Biochemist: This site on an mRNA interferase from Hyphomicrobiales mixes aromatic and aliphatic side chains with charged and polar ones. How can a nanobody cover the greasy parts while satisfying the polar groups it takes out of water?

The target is: MTTTTPAEKRFEPGEVYWVDLDPVVGSEQGGRRPVLILSDESLHRISGRILVCPITSNRQFWPTKVIIPPGCVVSGALLTDQARMLDRARARRYIGRLPDDLTVRVKHRIAAYMGIAPTLEPEAP

The starting binder is: EVQLLESGGGEVQPGGSLRLSCAASGFTLSSHTMSWYRQAPGKQREWVSTIINIGSTAYAESVKGRFTISRDNAKNTLYLQMSSLRAEDTAVYYCAAPIDDPRTWGERIYWGQGTLVTVKP

Structural biologist: Every structure and verdict here comes from computation, with no affinity measured. Numbering runs sequentially along each chain, following no antibody scheme. Substitutions are always in the binder, and each variant is compared with the template, the best design so far.

Biochemist: Is the variant with S56->D in CDR2, plus A96->Y and D100->E in CDR3, a weaker or stronger partner?

Structural biologist: Weaker, the prediction says. Neither it nor the start can be placed reliably on the target, so contacts offer no explanation.

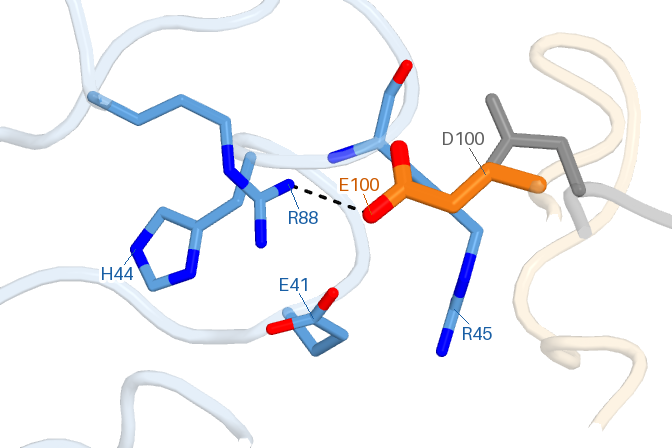
D100->E near target E41, H44, R45 and R88, with the old binder laid onto the new pose (old side chain gray, new orange, target blue). Dashes in these pictures mark polar contacts in a single prediction; the description keeps to bonds found in a majority of the models.

Biochemist: Does T33->V, in CDR1, compromise recognition?

Structural biologist: Yes, predicted recognition suffers. Valine replaces a hydroxyl with a methyl, but the binding arrangement is too uncertain to say why that matters.

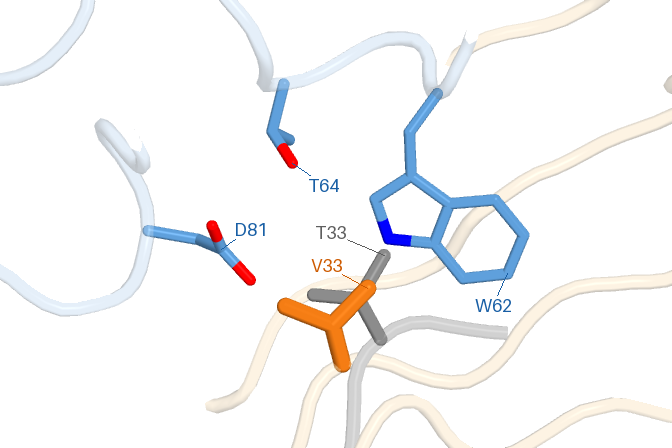
T33->V with target W62, T64 and D81.

Biochemist: Were CDR2 to carry T50->N, I52->F and A58->V, how would the binder fare?

Structural biologist: Likely worse than the template. Again no dependable pose emerges, and the three effects cannot be separated.

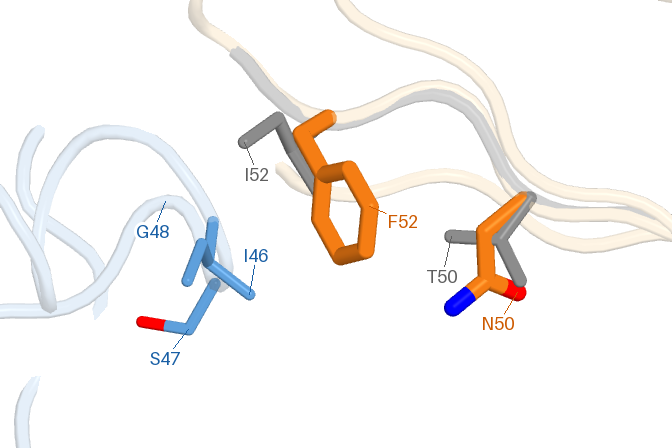
I52->F and T50->N near target I46, S47 and G48, with the old binder laid onto the new pose.

Biochemist: Is G106->A, in CDR3, beneficial, detrimental or neutral?

Structural biologist: Neutral, as modelled. The added methyl leaves the pose unresolved, and the start remains the template.

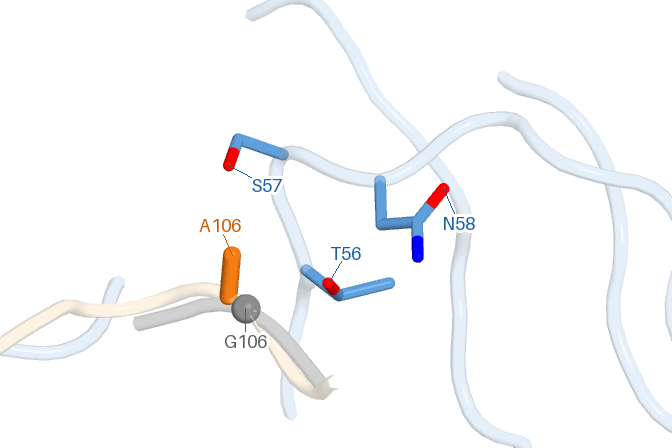
G106->A with target T56, S57 and N58.

Biochemist: E107->D, next door: keep or toss?

Structural biologist: Keep; predicted binding improves greatly, and a credible pose appears. Binder D107 forms a salt bridge with target K65, a hydrogen bond to target T56, and backbone hydrogen bonds to target T56 and N58. The charge is unchanged, so the shorter side chain probably positions its carboxylate better. This becomes the template.

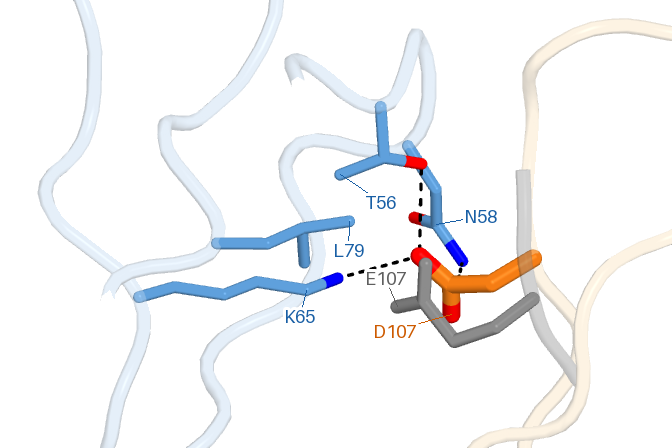
E107->D with target T56, N58, K65 and L79.

Biochemist: Might A58->L, P98->N and G106->E together make a weaker binder?

Structural biologist: A stronger one, in fact, by prediction. In CDR2, L58 reaches target T119, where alanine had no consistent partner. In CDR3, N98 rests against target W62 as proline did, while E106 hydrogen-bonds to target T56 and S57, which glycine only grazed. Binder Y37 also gains contact with target F61. No substitution can take sole credit, and all three enter the template.

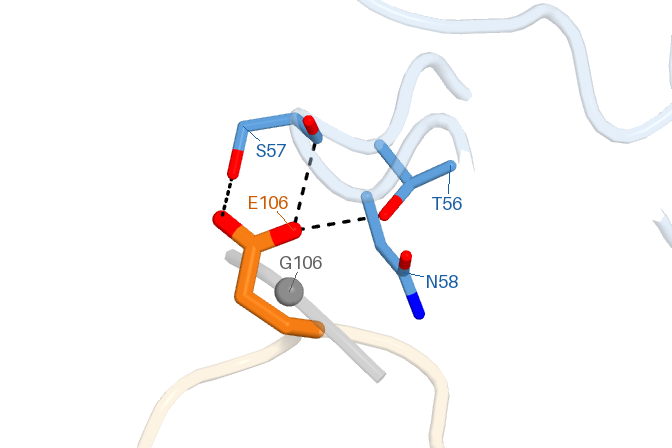
G106->E with target T56, S57 and N58.

Biochemist: Is the T33->I variant a weaker or stronger partner?

Structural biologist: Far weaker, in the model. Threonine lies against target W62 and hydrogen-bonds to target D81. Isoleucine touches both, plus target T64, without that bond, and binder D100 loses its salt bridge to target R33. The extra bulk may fit poorly here.

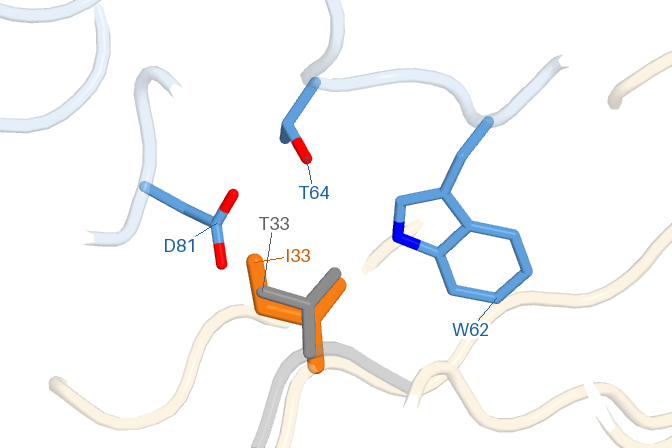
T33->I with target W62, T64 and D81.

Biochemist: Does S35->R, in CDR1, compromise recognition?

Structural biologist: Yes, severely, according to the prediction. Serine sits against target W62, whereas with arginine the binder has no reliable placement. A long, charged side chain probably cannot be accommodated beside that ring.

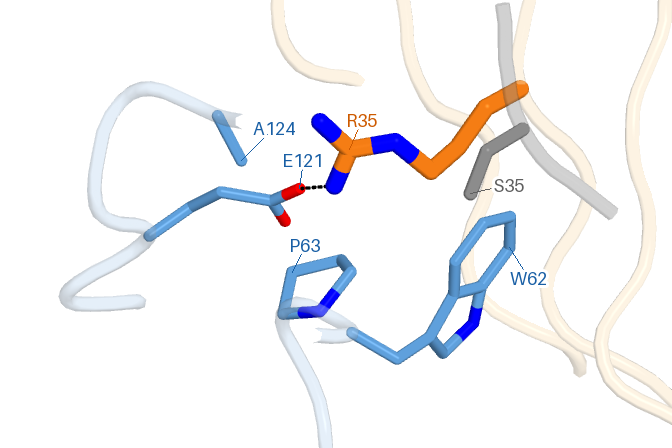
S35->R with target W62, P63, E121 and A124.

Biochemist: How would the binder fare with T33->M?

Structural biologist: Likely far worse than the template. Threonine's contacts with target W62 and D81 give way to an uncertain pose, suggesting that even a flexible side chain can be too large here.

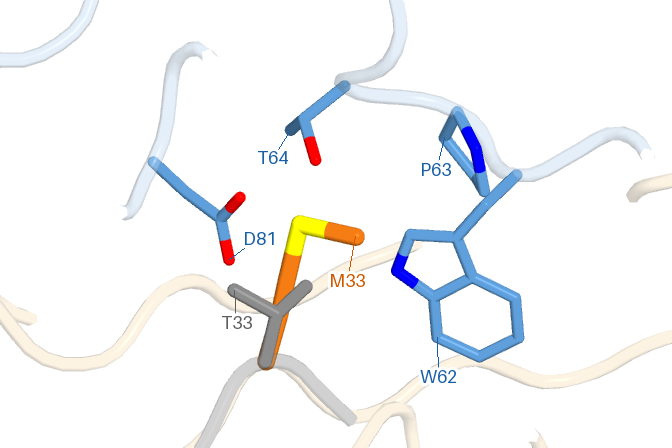
T33->M with target W62, P63, T64 and D81.

Biochemist: Choose a label for N98->Y: beneficial, detrimental or neutral.

Structural biologist: Detrimental, as computed. Tyrosine keeps asparagine's contact with target W62, adds packing against target K65 and L79, and hydrogen-bonds to that lysine. These gains leave the decline unexplained.

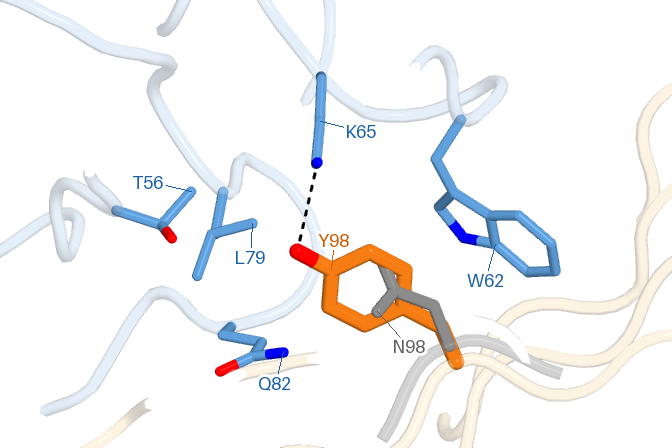
N98->Y with target T56, W62, K65, L79 and Q82.

Biochemist: S35->T: keep or toss?

Structural biologist: Either; predicted binding is about the same. Threonine still meets target W62 and adds target P63, while binder W47 picks up target E121. One extra methyl seems tolerable, but the template retains serine.

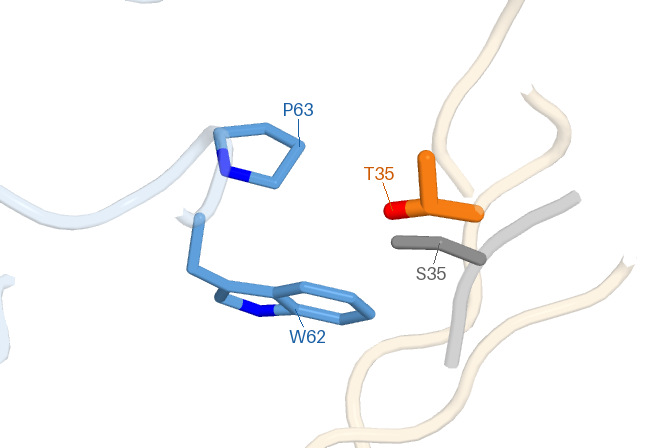
S35->T with target W62 and P63.

Biochemist: I wonder whether T50->V, E106->D and I109->M weaken the binder.

Structural biologist: Yes, they are predicted to. Valine preserves threonine's contact with target P63, and methionine, in CDR3, adds target F61 to isoleucine's partners, Q60 and W62. Aspartate, however, loses glutamate's hydrogen bonds to target T56 and S57. Its shorter reach is a plausible cause, though this variant does not isolate it.

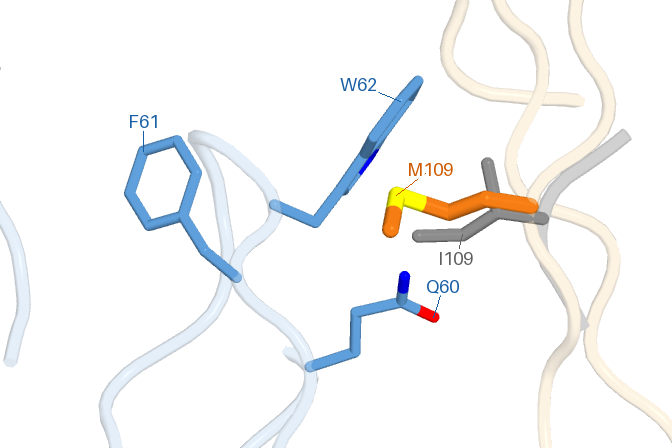
I109->M with target Q60, F61 and W62.

Biochemist: With S35->R, L58->N and Y59->I, is the binder a weaker or stronger partner?

Structural biologist: Far weaker, it appears from the prediction, and without a trustworthy pose. In the template, S35 meets target W62, L58 meets target T119, and Y59 only brushes target E121. The arginine was very damaging alone, so it may suffice to explain this.

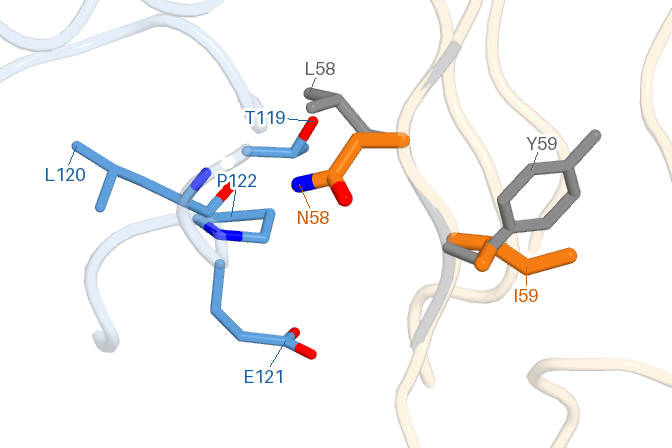
L58->N and Y59->I near target T119, L120, E121 and P122, with the variant laid onto the earlier design's pose.

Biochemist: Does T33->S compromise recognition?

Structural biologist: No, predicted recognition improves, and serine joins the template. It stays against target W62 and hydrogen-bonds to it instead of target D81. Binder R103 gains target V24, and binder W105 gains target V19 and V35, although binder D100 loses its salt bridge to target R33. Similar shifts accompany isoleucine, so serine's small size and new bond are the likelier explanation.

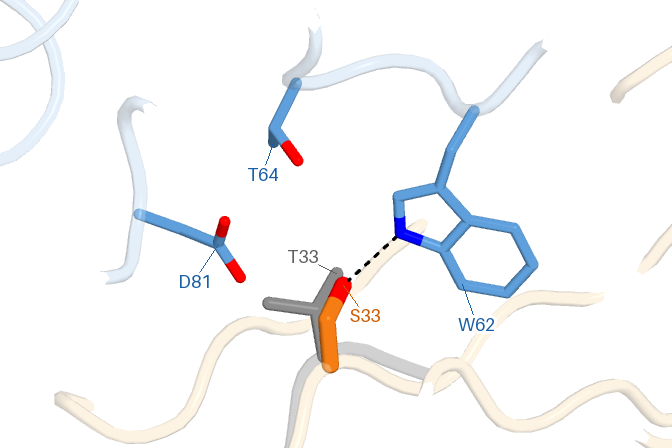
T33->S with target W62, T64 and D81.

Biochemist: Were the binder to carry N98->D, how would it fare?

Structural biologist: Likely on par with the template, which keeps asparagine. The two similarly shaped side chains both touch target W62, and the charge brings no evident advantage.

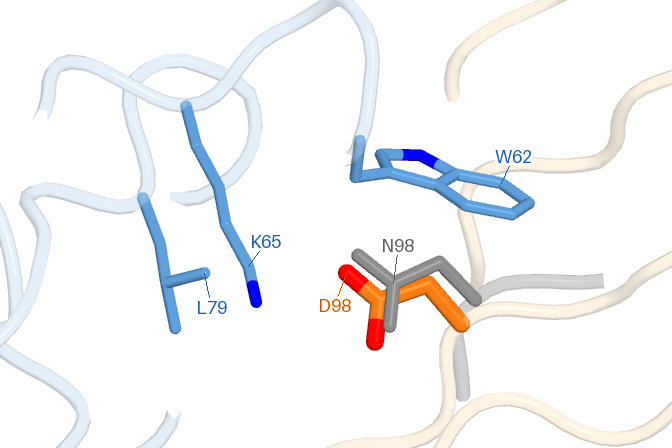
N98->D with target W62, K65 and L79.

Biochemist: Are I52->L, W105->Y and I109->Q together beneficial, detrimental or neutral?

Structural biologist: Detrimental, in the prediction. Leucine keeps target Y113 but loses target D81. In CDR3, tryptophan spans target V19, L21, R33, V35, P54, R84 and L86, whereas tyrosine reaches only L21, G31 and R33. Glutamine adds hydrogen bonds to target Q60 and the F61 backbone, and the salt bridge to target R33 passes from binder E106 to D100. Reduced hydrophobic coverage may outweigh the polar gains, but the substitutions cannot be judged separately.

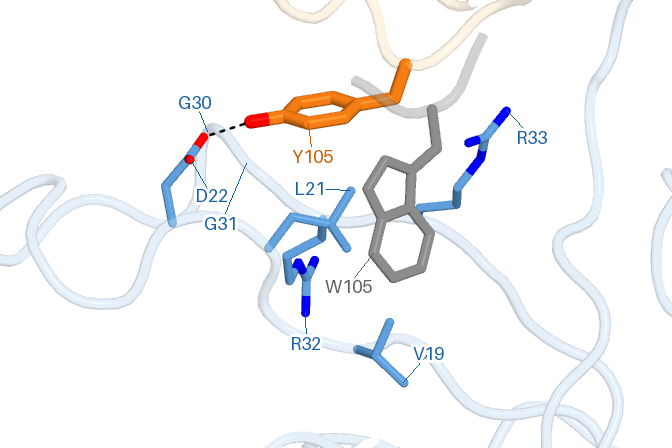
W105->Y with target residues including V19, L21, G31 and R33.

Biochemist: R108->F, in CDR3: keep or toss?

Structural biologist: Either; modelled binding hardly changes. Both side chains merely skim target N58, which may explain the indifference despite small contact shifts elsewhere. Arginine stays.

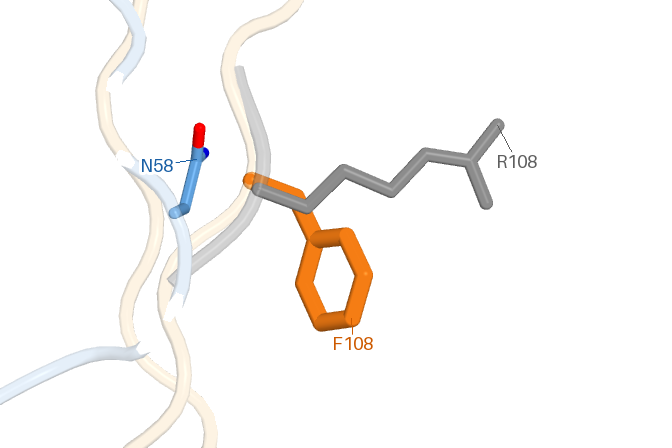
R108->F with target N58.

Biochemist: Would S33->Y make this a weaker binder?

Structural biologist: Yes, it is expected to be far weaker. Serine fits against target W62 and hydrogen-bonds to it, while tyrosine yields no convincing pose, again suggesting limited room.

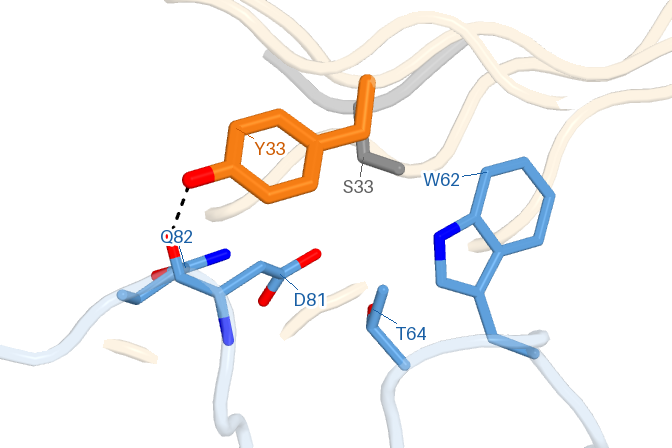
S33->Y with target W62, T64, D81 and Q82.

Biochemist: Which design ranks best overall?

Structural biologist: The one carrying T33->S, A58->L, P98->N, G106->E and E107->D. It ranks far above the start, with a confidently predicted interface.

Its sequence is: EVQLLESGGGEVQPGGSLRLSCAASGFTLSSHSMSWYRQAPGKQREWVSTIINIGSTLYAESVKGRFTISRDNAKNTLYLQMSSLRAEDTAVYYCAANIDDPRTWEDRIYWGQGTLVTVKP

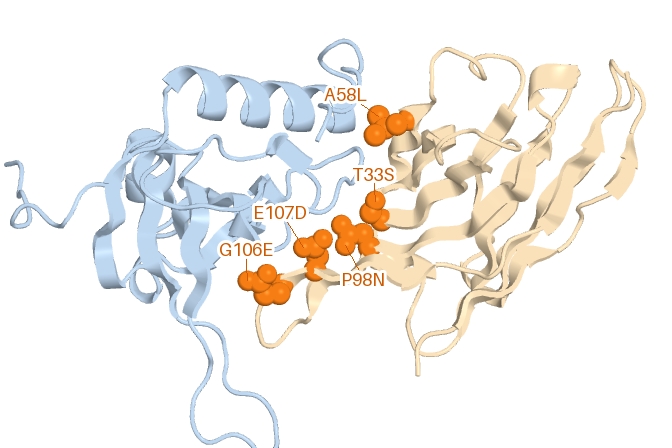
The final complex, target pale blue and binder pale orange, with side chains that differ from the start as orange spheres.

Biochemist: So what does this target want from a binder?

Structural biologist: The predictions favor two CDR3 acids of particular lengths: aspartate at 107 for target T56 and K65, and probably glutamate at 106 for target R33, T56 and S57. Around target W62 they favor compact side chains, with serine at binder position 33, serine or threonine at 35, and asparagine or aspartate at 98.

Binder W105 covers a largely hydrophobic patch, I52 and L58 meet target Y113, and I109 lies against target Q60 and W62, though these positions are varied only in combination. The predictions argue against anything larger than threonine at 33, arginine at 35 and tyrosine at 98, and, less certainly, against shrinking W105 or E106.